Designing a minibinder against Campylobacter thiosulfate sulfurtransferase

The target was a thiosulfate sulfurtransferase from Campylobacter, possibly a single domain of it, with this sequence: MNIPNNHIVDIRRPSEWMEFGVLEGSKLITFENLNGKINPMFLPLIEQNFKKDDEIVLMCHTALRSKAAMKFLQEKGYSNVKDIKGGAYYFEKMGAKFMPYSGE

The starting binder was a helical protein of 70 residues: NSFEASKDQEEALARIDQLHLELGLLKFRIQKNPGDKKLKKRYRKVRRIYRKIIREVRASLRKQFASLNQ

The two are predicted to dock like this:
């Protein structure tokens, strides 16, 4: 069974979206900025798109960032947050279609 | 104005990350104060710069990717 793309939150930086492309339909919401600090827009954008019990599947290139984002959201009361081992690489291996990031 | 310089590409990618954050913050402020013309003007200016850099980096990455596959 495939995870619906609109349940997937791509927490990478825009520079990574540029280099590797994005899953069509996923939510593009950076967790950590280049300086390693939490993006102040992360939580507001999650709140705008998800209810507390909605399935949220985090996608990143590193387990460190995705585990930190998962812990952050769980502490904010999100009860159904998942982290895909392998991140974007897992979806590529499964044959998912990545599109160029357009800046929209 | 430079092409194919690794330093220039890294600077552009970092600029993209910085501008994306700024756009998100501006959009959020506009949503809270939709009558603020200064915020909307700033948003449009930053968005134009962001989109220009995106196009330039995308072209550069395509050329670099083609070279690596040869």
């Amino acid at each position: 069974m495939n995870i619906p793309n609109n349940h997937i939150v791509d927490i990478r930086r825009p520079s990574e979206w540029m280099e590797f492309g994005v899953l069509e339909g996923s939510k593009l919401i950076t967790f950590e900025n280049l300086n390693g600090k939490i993006n102040p827009m992360f939580l507001p954008l999650i709140e705008q798109n998800f209810k507390k019990d909605d399935e949220i599947v985090l996608m990143c290139h590193t387990a460190l960032r995705s585990k930190a984002a998962m812990k952050f959201l769980q502490e904010k009361g999100y009860s159904n947050v998942k982290d895909i081992k392998g991140g974007a690489y897992y979806f590529e291996k499964m044959g998912a279609k990545f599109m160029p990031y357009s800046g929209e | 104005n430079s092409f194919e310089a690794s330093k220039d590409q890294e600077e552009a990618l970092a600029r993209i990350d910085q501008l994306h954050l700024e756009l998100g913050l501006l959009k959020f402020r506009i949503q809270k104060n939709p009558g603020d013309k200064k915020l909307k003007k700033r948003y449009r200016k930053v968005r134009r710069i962001y989109r220009k850099i995106i196009r330039e980096v995308r072209a550069s990455l395509r050329k670099q990717f083609a070279s690596l596959n040869q």

The target's site comprised a helical patch around Pro14, Ser15, Trp17 and Met18, a stretch of strand, loop and helix from Leu28 to Gln48, and the tail from Pro100 to Glu104. All structures and binding changes were computed, with a model scoring each interface, and none was measured. Each mutant was compared with the parent sequence, the best design up to that point, and replaced it only by scoring above it.

The first mutant, L13V with A14V and D17G, scored far below the parent sequence. No reliable binding pose emerged. On the binder's first helix, Leu13 had rested against the target's Ser15, Met18 and Glu19, while Asp17 had formed a salt bridge to Arg13 and hydrogen bonds to Ser15. Glycine has no side chain for such bonds, though any of the mutations could have contributed.

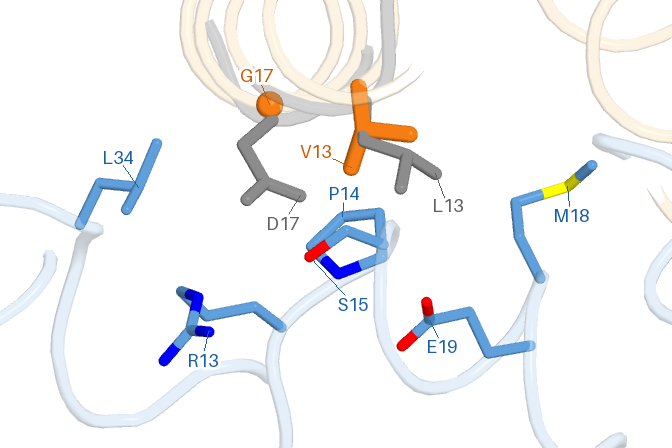
L13V and D17G are overlaid on the parent's pose near target Arg13, Ser15 and Met18, with old side chains gray, new ones orange and target residues blue. Each close-up shows one of several predicted models, with close polar atoms joined by dashes; the discussion ignores those that don't recur across predictions.

Combining H20Q, G24Q and I54E gave a large predicted loss. The binder's His20 had lain against target Pro14 and Trp17; glutamine gave up Trp17 and hydrogen bonded to Tyr101, while Gln24 only brushed the target. On the second helix, Glu54 kept isoleucine's contact with target Met18 but lost Tyr101. Placing polar groups against these hydrophobic side chains may have been costly.

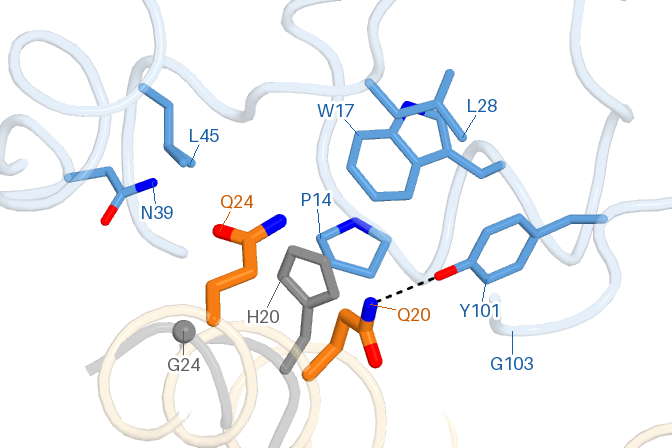
H20Q and G24Q are shown with target Pro14, Trp17, Asn39 and Tyr101.

A5L, H20Y and V57Y together gave a predicted gain and entered the parent sequence. Tyr20 kept the contacts with target Pro14 and Trp17, reached Thr30, and hydrogen bonded to the Thr30 backbone and to Asn39. Leu5, in a loop, grazed target Glu19, and Tyr57 lay against Met18 as valine had. The longer reach of Tyr20 was a plausible cause, but this mutant did not isolate it.

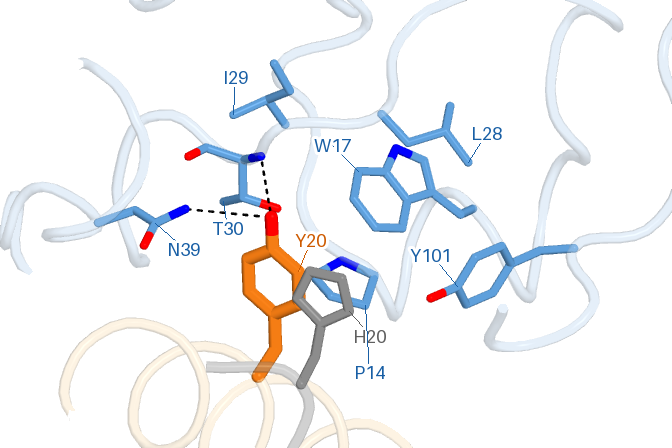
H20Y is shown among target Pro14, Trp17, Thr30 and Asn39.

The mutant carrying L13K, Y20D and Y43F was far inferior by the score. It could not be placed with confidence. Charges replaced the binder's Leu13 and Tyr20, which had both packed against the helical patch, whereas its Tyr43 had made no consistent contact.

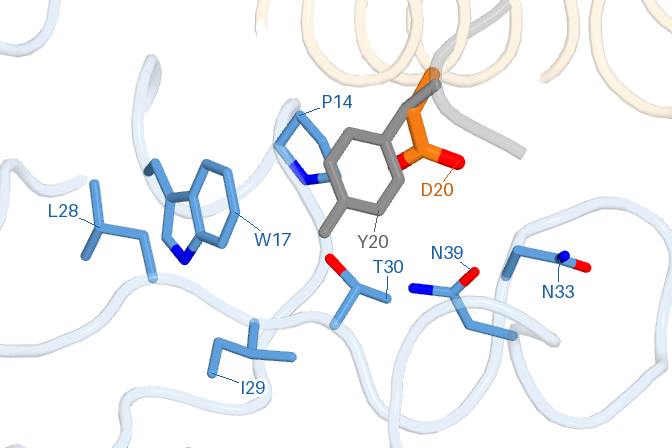
Y20D is shown with target Pro14, Trp17, Thr30 and Asn39.

Y20I, R51H and R58Y produced a large predicted loss. The pose became uncertain. Besides Tyr20, the binder gave up Arg51, which had paired with target Glu104, and Arg58, which had touched Met18 and bonded to the Tyr101 backbone. Their separate costs could not be distinguished.

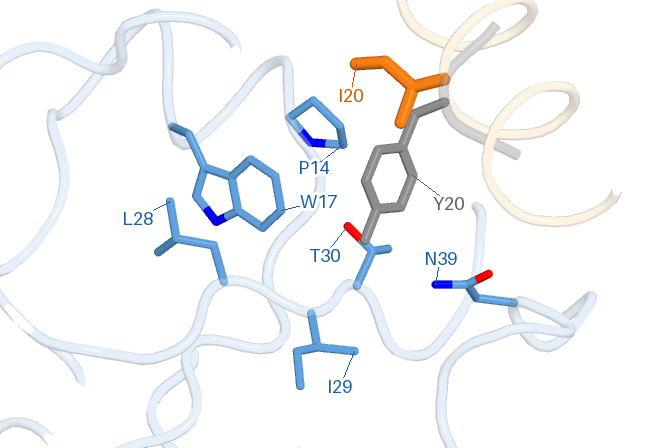
Y20I is overlaid on the parent's pose beside target Pro14, Trp17 and Thr30.

D17K alone scored far below the parent sequence. No dependable pose was found. Lysine put a positive charge where aspartate had paired with target Arg13 and accepted hydrogen bonds from Ser15, probably turning attraction into repulsion.

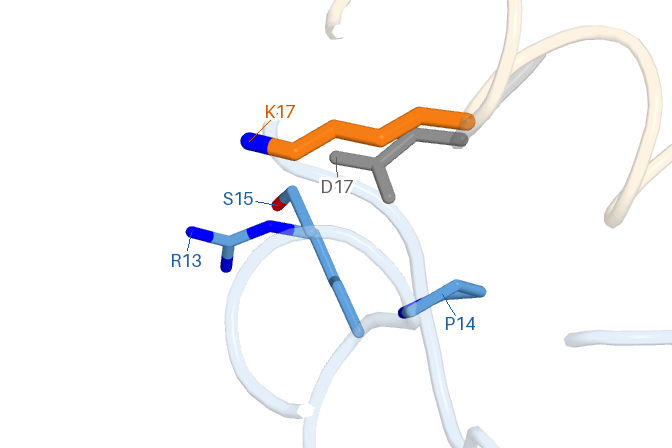
D17K is overlaid on the parent's pose beside target Arg13, Pro14 and Ser15.

At the same position, D17Q was inferior by the score. Glutamine left target Arg13 and Ser15 to hydrogen bond with Asn33, and the binder's Arg51 lost its salt bridge. The neutral amide cost less than lysine had, consistent with a preference for a short, negatively charged side chain.

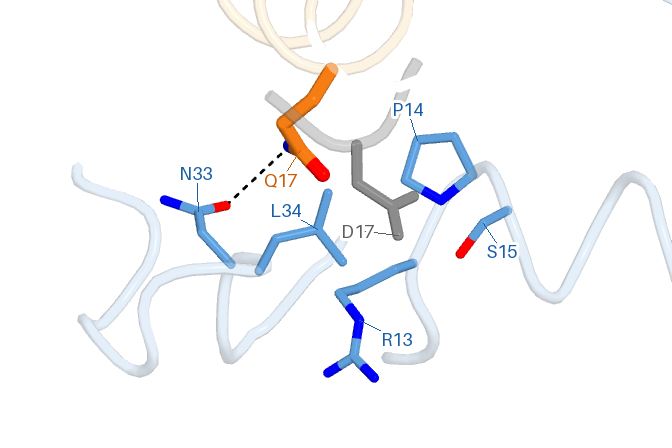
D17Q is shown with target Arg13, Ser15 and Asn33.

Y20Q brought a large predicted loss. Glutamine still lay against target Pro14 and Trp17 but no longer engaged Thr30 or Asn39. This single mutation suggested that touching the helical patch was not enough, and that tyrosine's ring, its hydroxyl or both mattered.

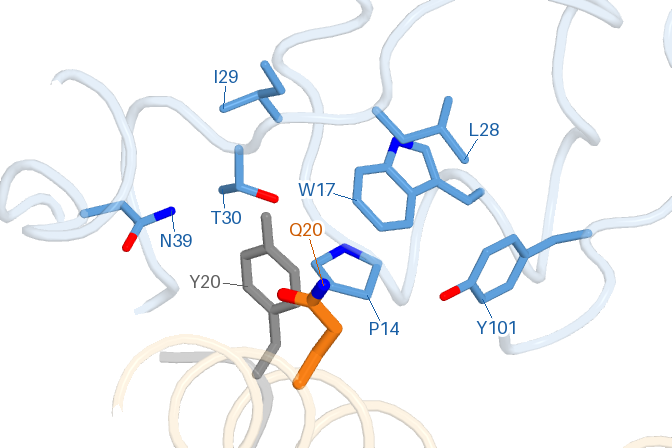
Y20Q is shown among target Pro14, Trp17, Thr30 and Asn39.

With L5A, Y20L and I54A, the mutant fell far below the parent sequence. The binder shifted, leaving Leu20 against target Pro14 and Tyr101 without tyrosine's hydrogen bonds. Ala54 scarcely reached target Met18, and Ala5 made no lasting contact. In this combination, a purely hydrophobic residue did not stand in for tyrosine.

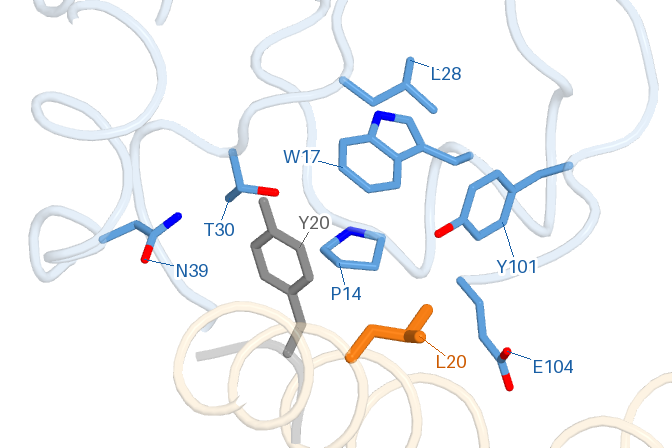
Y20L is shown with target Pro14, Trp17, Thr30 and Tyr101.

Y20T was far inferior by the score. Its placement on the target was unresolved. Threonine retains a hydroxyl, but it was presumably too short to span from target Pro14 and Trp17 to Thr30 and Asn39.

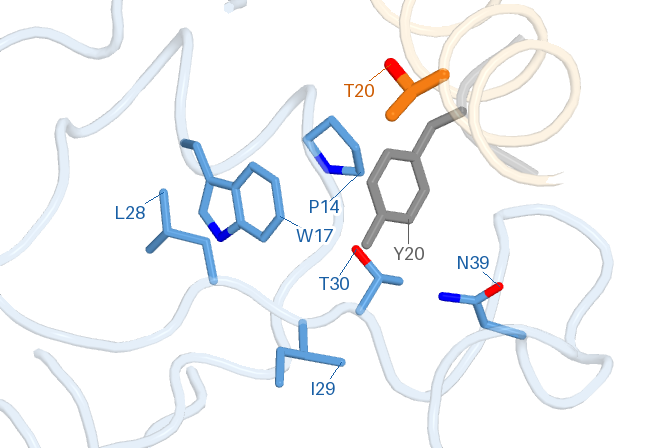
Y20T is shown near target Pro14, Trp17, Thr30 and Asn39.

One helical turn along, G24L caused a large predicted loss. Glycine had only skimmed target Asn39, Pro40 and Met41, whereas leucine packed against Met41 and Leu45. The added contacts did not explain the loss.

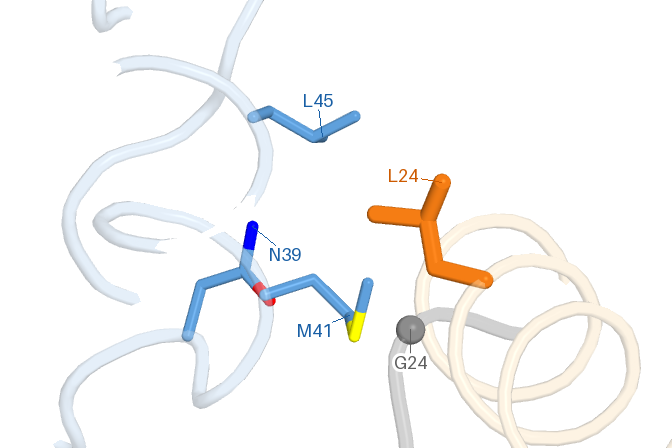
G24L is shown with target Asn39, Met41 and Leu45.

On the second helix, Y50I scored far below the parent sequence. Tyr50 had hydrogen bonded to target Tyr101, while isoleucine, shorter and without a hydroxyl, found no regular partner. The tyrosine probably helped hold this helix against the target's tail.

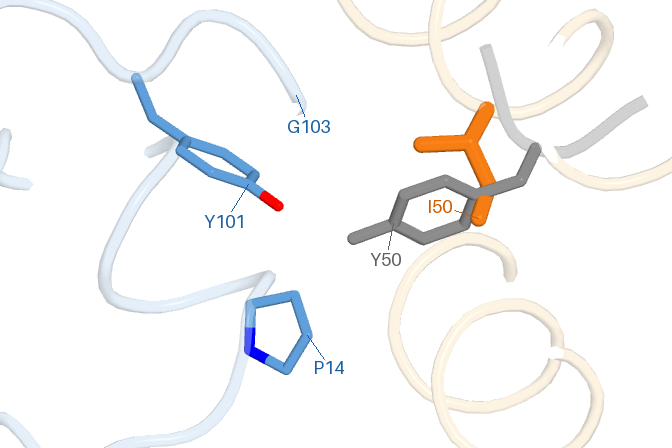
Y50I is shown with target Pro14, Tyr101 and Gly103.

I16M scored above the parent sequence and was carried forward. Ile16, on the first helix, had made only glancing contact with target Pro14 and Met18, but methionine settled against Met18. Its longer, flexible side chain likely reached this hydrophobic neighbour more easily.

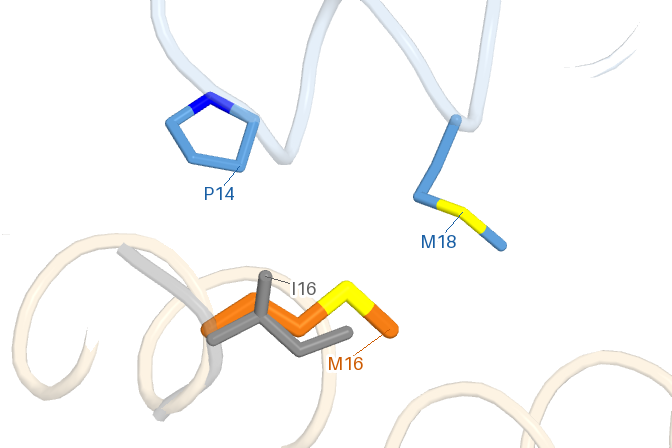
I16M is shown beside target Pro14 and Met18.

M16I, G24E and Y57V left the score essentially unchanged and were not kept. Ile16 traded target Met18 for Pro14, Val57 stayed on Met18, and Glu24 hydrogen bonded to Asn39 while lying against Met41. The new bond may have offset the removal of Met16. Position 24 could evidently hold a sizeable side chain, so bulk alone seemed a poor explanation for G24L.

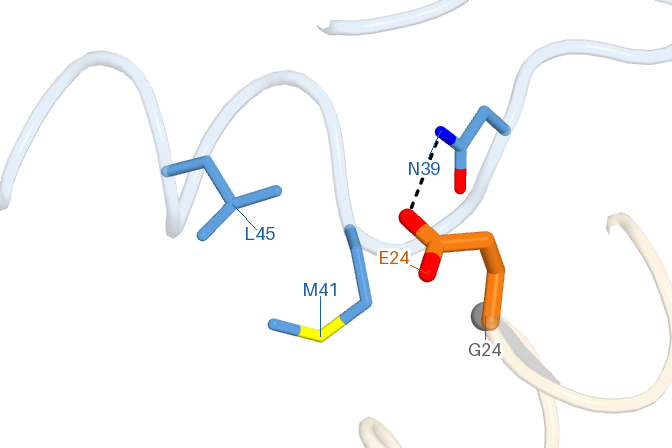
G24E is shown with target Asn39, Met41 and Leu45.

K27L scored about level with the parent sequence, which kept its lysine. Both side chains leaned from the first helix onto target Met41, suggesting that lysine's hydrocarbon stem already supplied what leucine offered.

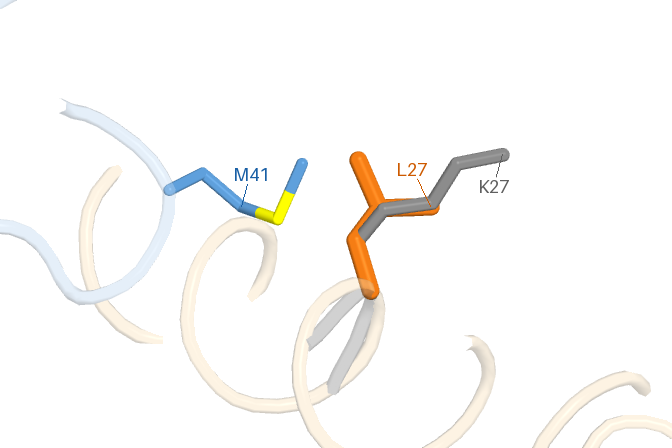
K27L is shown beside target Met41.

L21M was superior by the score and joined the parent sequence. Like leucine, this first-helix methionine lay against target Asn33 and Asn39, and elsewhere the binder's Tyr50 gained contact with Gly103. An unbranched chain may have fitted the loop better, although the unchanged partners left the reason open.

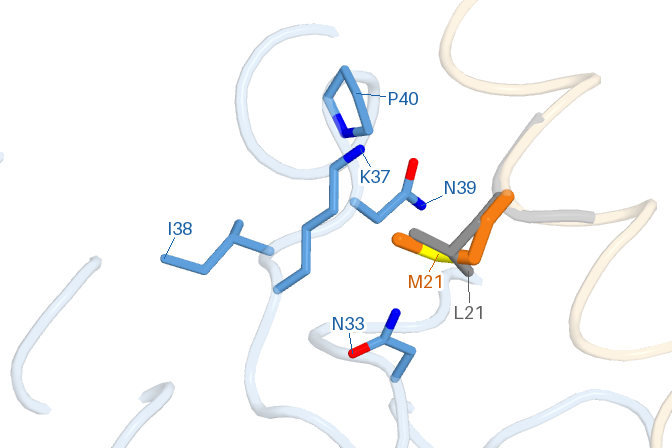
L21M is shown with target Asn33, Asn39 and Pro40.

M16L, Y20Q and R58K led to a large predicted loss. No trustworthy pose remained. The replaced residues had engaged the target's Met18, the surface from Pro14 across to Asn39, and the Tyr101 backbone. Y20Q had already been very costly alone, so little could be inferred about the other mutations.

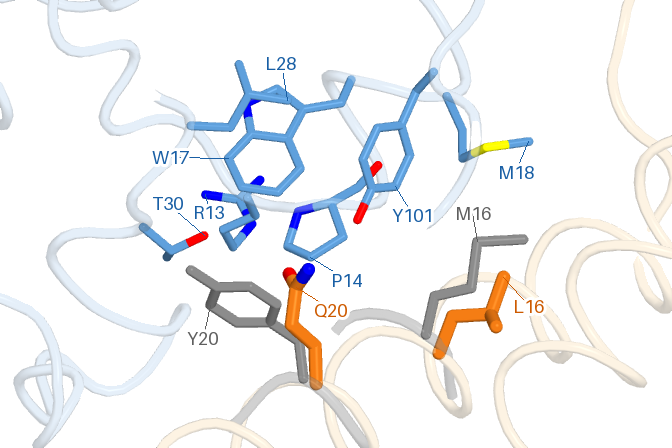
Y20Q and M16L are overlaid on the parent's pose near target Pro14, Trp17, Met18 and Thr30.

The best design carried A5L, I16M, H20Y, L21M and V57Y, and scored far above the start with a confidently modelled interface: NSFELSKDQEEALARMDQLYMELGLLKFRIQKNPGDKKLKKRYRKVRRIYRKIIREYRASLRKQFASLNQ

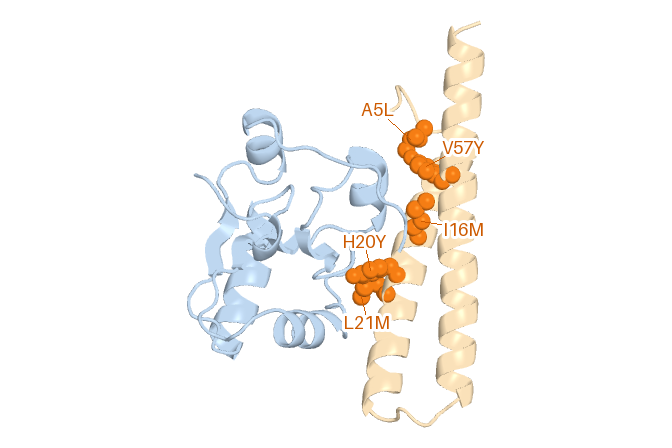
The whole final complex shows the target in pale blue and the binder in pale orange, with side chains that differ from the start as orange spheres.

The predictions favored a binder anchored by Asp17, Tyr20 and Tyr50. Position 17 called for a short acid facing target Arg13 and Ser15. Position 20 called for a ring against target Pro14 and Trp17 with a hydroxyl reaching Thr30 and Asn39, and position 50 for a tyrosine bonding to Tyr101. Flexible methionines were preferred at 16, beside target Met18, and at 21, beside Asn33 and Asn39. The binder's Ile54, Tyr57 and Arg58 also covered target Met18, its Arg51 paired with Glu104, and its Phe28 lay on Pro40, Met41 and Pro44, though none of these was tested alone.

The changes to avoid, by these predictions, were lysine or glutamine at 17, smaller nonaromatic residues at 20, leucine at 24 and isoleucine at 50.